# Side-chain swaps in a nanobody against a bacterial cyclophilin-like fold protein

The target is a bacterial protein with a cyclophilin-like fold.

Target sequence: MPDTVRLSIDYQTFEIALYDNATTRAMCAALPQTIAMTRWGGEYYGSFSTRIAVDSDRRSDFQPGEVALWPAGNAFCIFFGPTPVSTGETPRMASPGVAIGKIAGDIEALHEMDDDIVATLSK

Starting nanobody, numbered sequentially along the chain: DVQLQASGGGSVQAGGSLRLSCVASQNLDDVYDVGWYRQVPGSQRERVALILLEFAAYAGSVEGRFTISRDNAKNSIYLQMNNLKPEDSAVYYCRAKRVYIYWGQGTQVTVSS

Predicted starting complex, target first:
């Protein structure tokens, strides 16, 4: 399993530093993935084309720059701010999910992107 | 494999109301992402409202005036539009999203001043 994966949106490229769990290993085995993503407050989400195994370690609260699996939608999530279900200023997932990793570096460009984007995850 | 049929558009004076309906050819129980978009000729289609599971979100220009809802028993998605303005005039499209995106055919809304 690689230490990082590449996230590409339009002409922007981000590197995601991966956590090590059953979900990240399953996601890496399914790459590359092209995902139609929808903005939901400070989050983008979109379903993987292949069912991704769900690790047992789940949480609802995340930090800006974290990425995760949302099991209910088999969805890749990118957090960059509060979501409609947040109780404070930090990202909150609609229901508990599995942390995948964190984007290294600046995420400010995500705030200015469209309501609908196409993302590619690759090794 | 999901077909969507939108209806309920029409002409109305500014300040008026309309209710759009969108009926799916299949049940929507496994569809967690439904929405309404609109398009003025020559512009890109823009999102008006979204439901993710049970949580609604709106474009800033329509918040407080429009309400999205869904009724899975009727395989339907709705948009209640109140206090309509001339700038709300557009073709309105419903959308359902899983891995694939399914669009309804549009319904015209025309708001005259």
């Amino acid at each position: 399993m690689p230490d990082t994966v590449r996230l590409s949106i339009d002409y922007q490229t981000f590197e995601i530093a991966l956590y090590d769990n059953a979900t990240t290993r399953a996601m890496c085995a399914a790459l590359p993935q092209t995902i139609a993503m929808t903005r939901w407050g400070g989050e983008y989400y979109g379903s993987f084309s292949t069912r991704i195994a769900v690790d047992s370690d789940r949480r609802s609260d995340f930090q800006p720059g974290e990425v995760a699996l949302w099991p209910a939608g088999n969805a890749f999530c990118i957090f960059f701010g509060p979501t409609p279900v947040s109780t404070g200023e930090t990202p909150r997932m609609a229901s508990p999910g599995v942390a995948i990793g964190k984007i290294a570096g600046d995420i400010e460009a995500l705030h200015e992107m469209d309501d609908d984007i196409v993302a590619t995850l690759s090794k | 494999d999901v077909q969507l049929q939108a209806s309920g558009g029409g002409s109305v004076q500014a300040g008026g109301s309309l209710r759009l309906s969108c009926v799916a050819s299949q049940n929507l129980d496994d569809v967690y992402d439904v929405g309404w978009y609109r398009q003025v000729p020559g512009s890109q289609r823009e999102r008006v409202a979204l439901i993710l599971l049970e949580f609604a979100a709106y474009a800033g220009s329509v918040e407080g005036r429009f309400t999205i809802s869904r009724d899975n028993a009727k395989n339907s998605i709705y948009l209640q539009m109140n206090n309509l303005k001339p700038e709300d005039s557009a073709v309105y499209y419903c959308r359902a999203k899983r891995v694939y995106i399914y669009w309804g055919q549009g319904t015209q809304v025309t708001v005259s001043s």

Every structure and binding effect here comes from computation, not from an experiment.

## Step 1: K97R

K97R is predicted to enhance affinity, and it goes into the working design. In the binder's CDR3, Lys97 hydrogen bonds to target Thr38 and the backbone of target Ala36, and also rests against Ala36. Arginine keeps the bonds but drops that packing, while binder Asp33 loses its own bond to Thr38. The contacts alone don't explain the gain, though arginine's broader array of donors may suit these acceptors better.

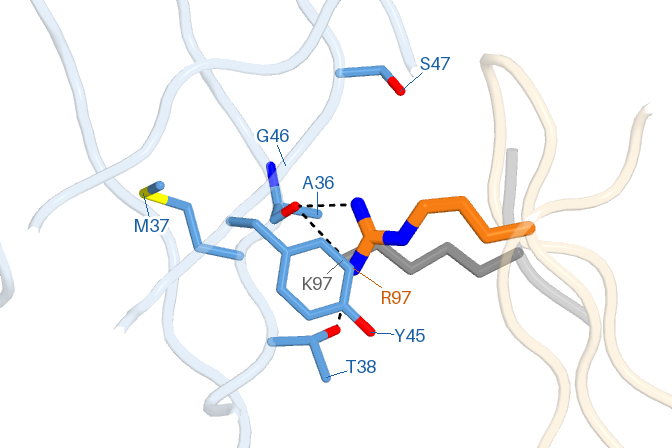
K97R near target Ala36 and Thr38, with the old side chain gray, the new one orange and target residues blue. Each close-up shows one of several predicted models, with close polar atoms joined by dashes; some don't hold up in repeat predictions, and the text doesn't count them.

## Step 2: R95V

The binder bearing R95V is predicted to fall far below the working design. Arg95, in CDR3, forms a salt bridge with target Asp116 and a hydrogen bond with target Thr38. Valine is short and nonpolar, and holds no stable contact.

Binder Leu50 and Arg97 also lose hold of Thr38, although binder Arg47 picks up a bond to it. Arg95 probably both pairs with the acid and organizes this patch, so it stays.

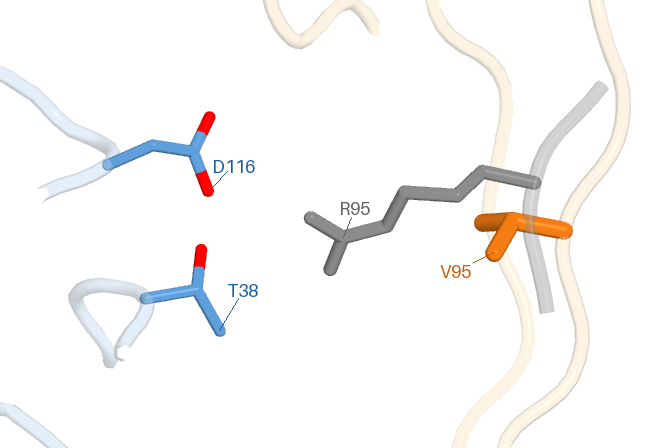
R95V with target Thr38 and Asp116.

## Step 3: Y32H + D33H + V99L

The predicted effect of Y32H + D33H + V99L on binding is strongly unfavorable. In the binder's CDR1, Tyr32 lies against target Tyr45, Trp70 and Gly73 and hydrogen bonds to Ser47. Binder Asp33 touches and bonds to Tyr45, while Val99 in CDR3 only grazes Ser47.

The variant cannot be placed reliably on the target, so its contacts are unknown. Histidine's shorter reach at 32 is one possible cause, but the swaps can't be separated.

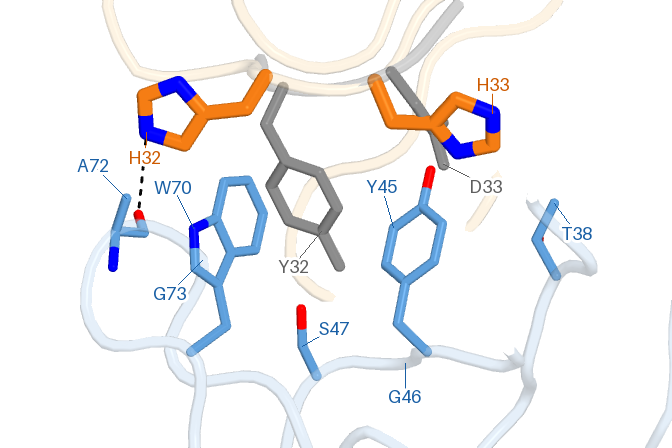
Y32H + D33H near target Tyr45, Ser47 and Trp70.

## Step 4: Y32L + D33Y + R97S

Y32L + D33Y + R97S is predicted to reduce affinity sharply, and again no dependable binding mode emerges. On the binder, leucine lacks the ring and hydroxyl of Tyr32, tyrosine adds bulk beside target Tyr45, and serine is probably too short to reach target Ala36 and Thr38 as Arg97 does. Any of these could contribute.

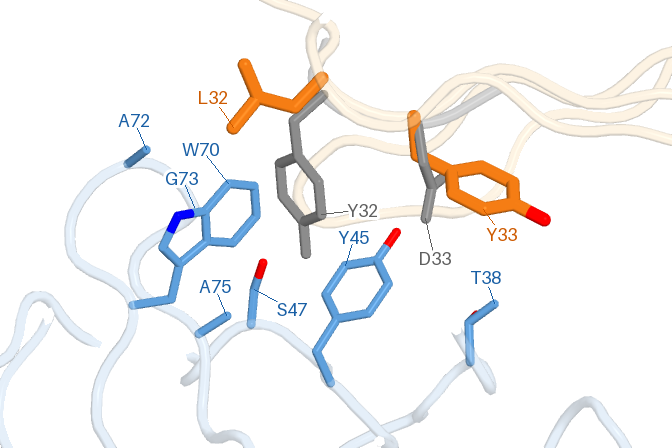
Y32L + D33Y near target Tyr45, Ser47 and Trp70.

## Step 5: D33N + L52F + L53P

With D33N + L52F + L53P, the binder is expected to do far worse than the working design. In CDR2, Leu52 sits against target Trp40, Tyr45 and Trp70, with Leu53 also on Trp70. The variant's position on the target is uncertain. Proline might distort the loop, and asparagine removes the charge beside target Tyr45, but this step can't assign blame to any one swap.

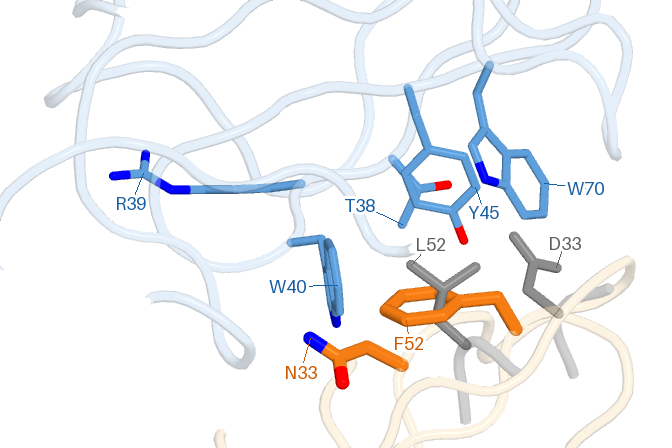
L52F + D33N near target Trp40, Tyr45 and Trp70.

## Step 6: F55Y

The computed effect of F55Y on binding is essentially nil. Either ring at this CDR2 position lies against target Trp40 and Val85, and the added hydroxyl finds no hydrogen-bond partner on the target. The shared ring seems to do the work, and the working design keeps Phe55.

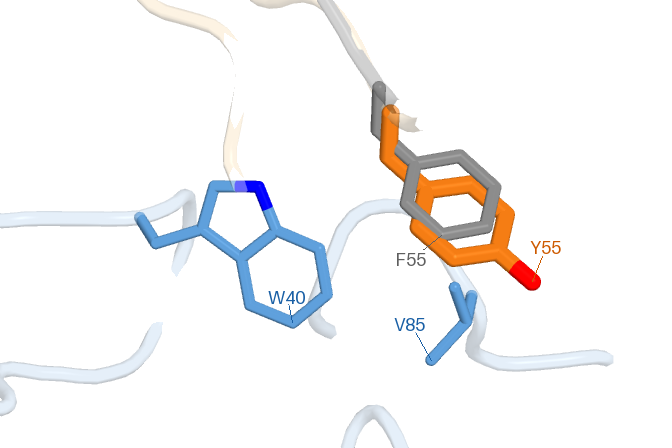
F55Y with target Trp40 and Val85.

## Step 7: L50Y

L50Y is predicted to be strongly affinity-reducing. Leu50, in the binder's CDR2, nestles against target Thr38, whereas tyrosine leaves Thr38 and meets target Trp40. An aromatic partner sounds attractive, but it apparently can't replace leucine's fit against the threonine.

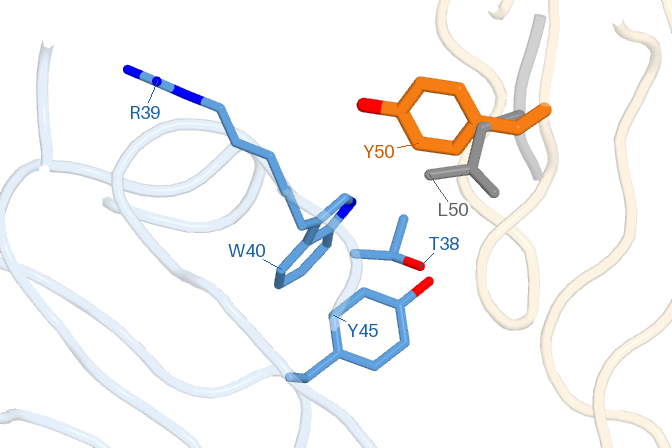
L50Y near target Thr38 and Trp40.

## Step 8: L50P

The binder bearing L50P is also predicted to trail the working design badly, this time with no trustworthy placement. Proline lacks leucine's reach toward target Thr38 and restricts the backbone. With both a larger and a smaller residue faring poorly, leucine's particular shape probably matters here.

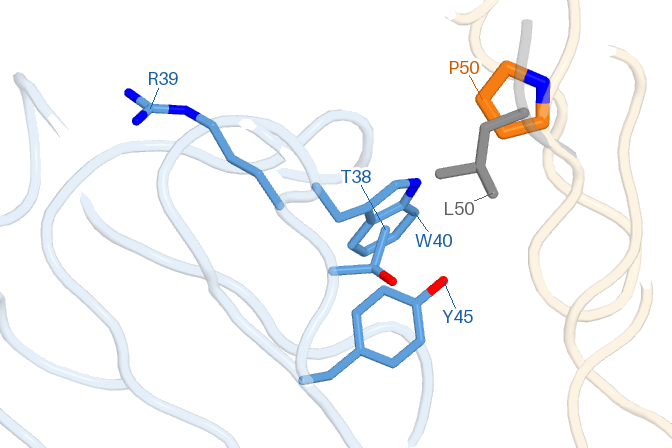
L50P near target Thr38 and Trp40.

## Step 9: R98H

For R98H, the predicted effect on binding is neutral. Arginine and histidine alike only brush target Ser47 from CDR3, which suggests that the long, charged side chain contributes little. The swap is not carried forward.

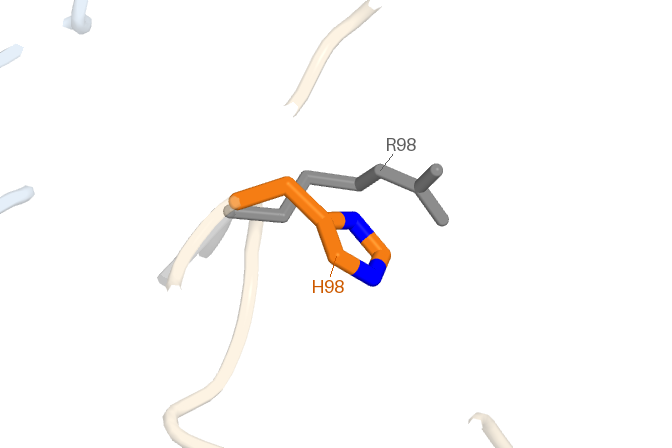
R98H, with no target residue close enough to be drawn.

## Step 10: L52E + R97H + I101M

L52E + R97H + I101M is expected to cut affinity steeply, and the modelled complex is too uncertain to read. Glutamate puts a charge where binder Leu52 meets the target's aromatic rings, and histidine shortens the donor at 97. Both look more suspect than the change at CDR3's Ile101, which hardly reaches target Ala36, but none is tested alone.

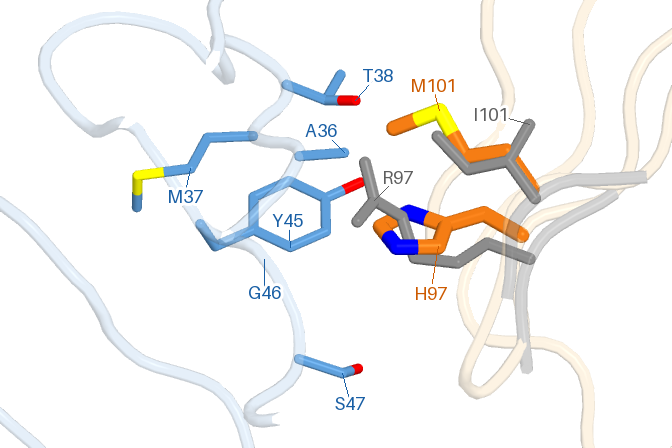
R97H + I101M near target Ala36 and Thr38.

## Step 11: L50D + L53M + R97A

The binder carrying L50D + L53M + R97A is predicted to lag far behind the working design, without a convincing docked arrangement. Alanine cannot make Arg97's side-chain bonds, and aspartate replaces Leu50's nonpolar contact with a charge. Methionine at 53 looks milder, though its own effect is unknown.

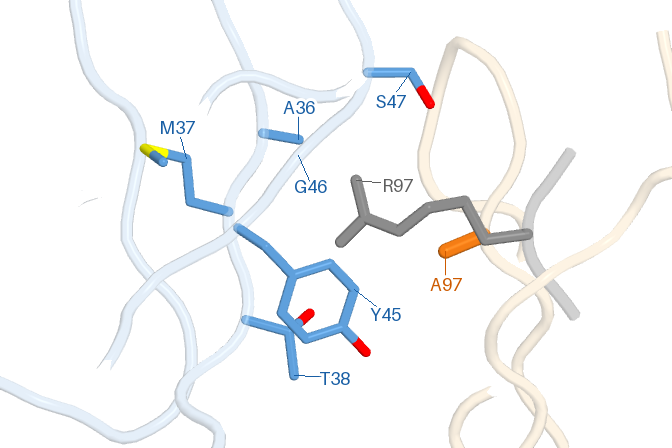
R97A near target Ala36 and Thr38.

## Step 12: L50V + L52D + L53T

The modelled effect of L50V + L52D + L53T on binding is heavily unfavorable, and no reliable placement results. These CDR2 leucines cover target Thr38, Trp40, Tyr45 and Trp70. Shrinking them all, while adding a charge and a hydroxyl, plausibly strips away too much nonpolar surface.

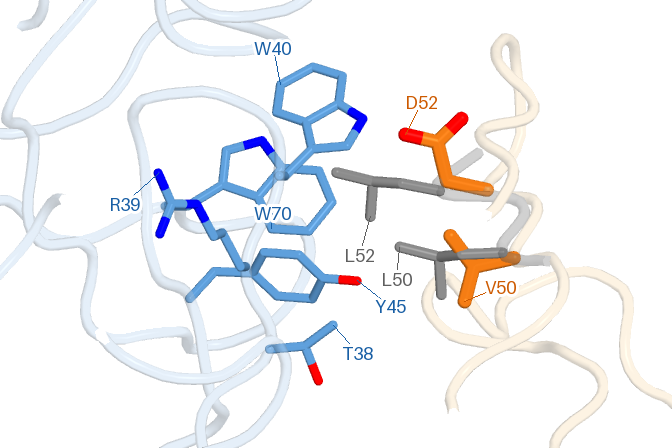
L52D + L50V, laid onto the earlier design's pose, near target Thr38, Trp40, Tyr45 and Trp70.

## Step 13: D29P + E54I + R97Q

D29P + E54I + R97Q is predicted to weaken binding greatly. Binder positions 29 (CDR1) and 54 (CDR2) make no lasting target contact before or after. Gln97 keeps the bond to target Thr38 but loses the one to the Ala36 backbone.

Binder Tyr32, though unchanged, also comes away from target Tyr45, Ser47 and Trp70. Pro29 may reshape CDR1, or Gln97 may let the binder shift. Either way, a swap can apparently disturb contacts beyond its own.

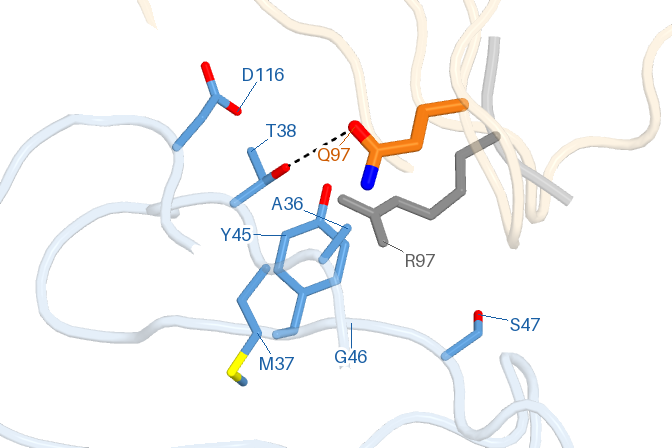
R97Q near target Ala36 and Thr38.

## Step 14: Y32N + F55I + V99D

The binder bearing Y32N + F55I + V99D is predicted to underperform the working design. Asn32 merely skims target Ala72 and Gly73, giving up the tyrosine's aromatic packing and its bond to Ser47. Binder Ile55 still meets target Trp40 and Val85, while Asp99 loses valine's faint touch on Ser47. Position 32 loses the most contact and is the likeliest cause, though it isn't isolated.

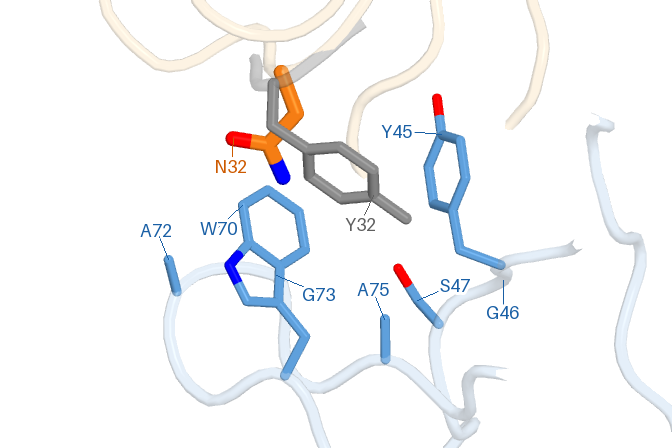
Y32N near target Tyr45, Ser47, Trp70, Ala72 and Gly73.

## Step 15: D33W + L53F + F55V

The predicted effect of D33W + L53F + F55V on binding is severely unfavorable, leaving the binder's placement unresolved. Larger rings at 33 and 53 may crowd target Tyr45 and Trp70, while Val55 offers less surface to target Trp40 and Val85. Their separate shares are unknown.

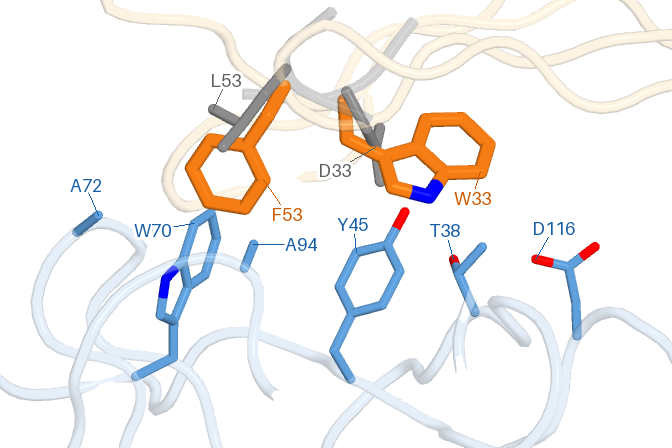
D33W + L53F, laid onto the earlier design's pose, near target Tyr45 and Trp70.

## Step 16: L52F

L52F is predicted to enhance affinity and joins the working design. Phenylalanine keeps leucine's contacts with target Trp40, Tyr45 and Trp70 and extends to Ala94. The larger, flat side chain likely fills this aromatic site more completely.

The same swap was part of step 5, so that poor prediction probably arose from D33N, L53P or the combination. A group of swaps can hide a useful one.

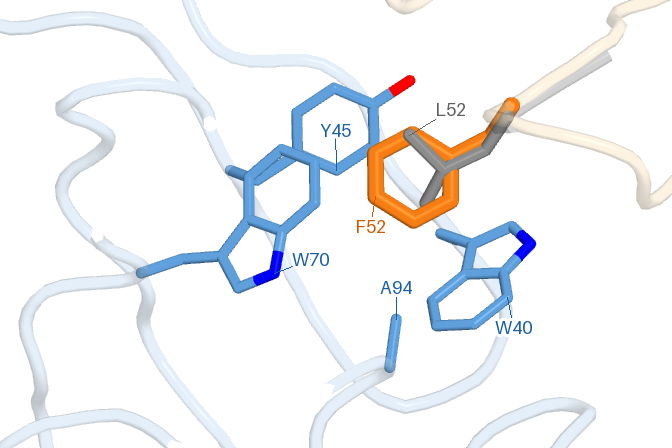
L52F with target Trp40, Tyr45, Trp70 and Ala94.

## Step 17: A57T + R98G + V99A

The binder bearing A57T + R98G + V99A is predicted to outperform the working design, and all three swaps are kept. In CDR2, Thr57 lightly touches target Pro84, where alanine had no stable contact. In CDR3, Gly98 hydrogen bonds through its backbone to target Ser47, which arginine only brushed. Ala99 grazes Ser47 as valine did.

Glycine's flexibility may let the loop turn toward the serine, something histidine did not achieve in step 9. Still, the gain belongs to the set.

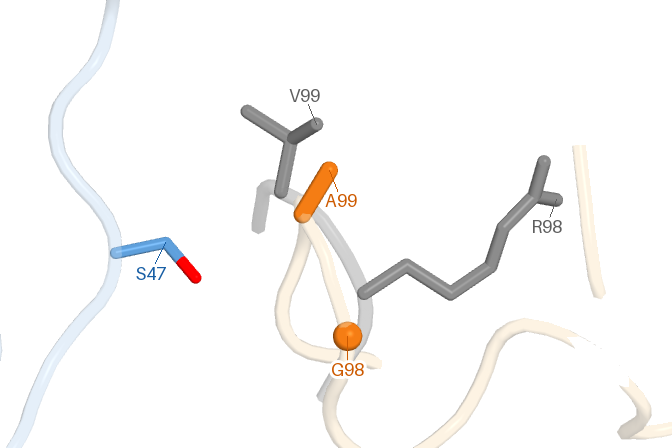
R98G + V99A beside target Ser47.

## Step 18: D33T

The computed effect of D33T on binding is negligible. Threonine keeps the hydrogen bond to target Tyr45 but not the packing, and binder Leu50 loses contact with target Thr38. A negative charge therefore seems unnecessary at 33. The lost Leu50 contact costs little here, so the drops in steps 7 and 8 probably involve more than that contact alone. Asp33 stays.

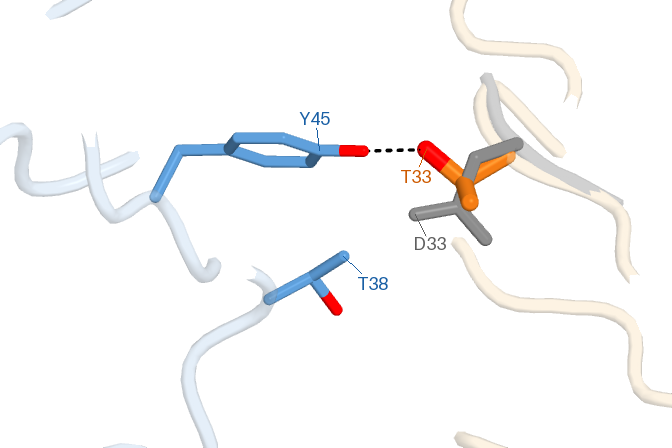
D33T with target Thr38 and Tyr45.

## The resulting design

The best design carries L52F + A57T + K97R + R98G + V99A. It is predicted to bind far better than the starting nanobody, with a confidently modelled interface.

Final sequence: DVQLQASGGGSVQAGGSLRLSCVASQNLDDVYDVGWYRQVPGSQRERVALIFLEFATYAGSVEGRFTISRDNAKNSIYLQMNNLKPEDSAVYYCRARGAYIYWGQGTQVTVSS

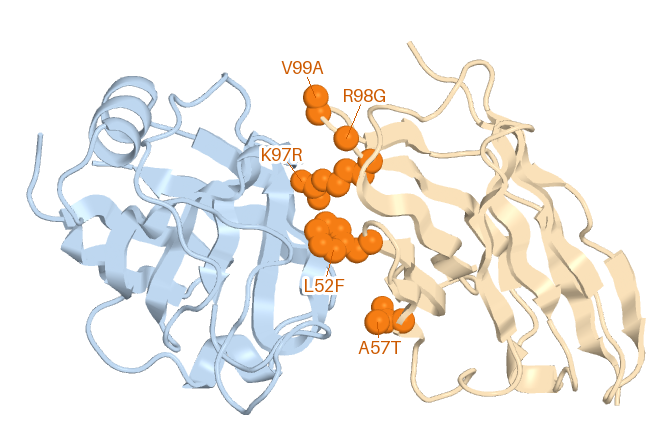
The final complex, with the target pale blue, the binder pale orange and side chains that differ from the start as orange spheres.

## What this target wants from a binder

The predictions favor nonpolar cover for the target's aromatic patch at Trp40, Tyr45 and Trp70. Binder Phe52 meets all these rings, flanked by Leu53 and by Phe or Tyr at 55. Binder Tyr32 adds a ring against Tyr45 and Trp70, plus hydrogen bonds to Ser47. A small hydrogen-bonding residue, Asp or Thr, suits binder position 33, and leucine is preferred at 50, beside target Thr38.

On the polar side, they favor binder Arg95 for target Asp116 and Thr38, and Arg97 for Thr38 and the Ala36 backbone. Gly98, introduced with Thr57 and Ala99, offers a backbone bond to target Ser47. The binder's framework also takes part, with Tyr37 bonding to target Asp116 and Arg47 to Asp115 and the Arg39 backbone, though neither was varied.

The clearest swaps to avoid are valine at binder position 95 and tyrosine or proline at 50. Acids at 50 or 52, smaller residues at 32, bulky rings at 33 and side chains shorter than lysine at 97 also go with weaker predicted binding, but that evidence comes only from combined swaps.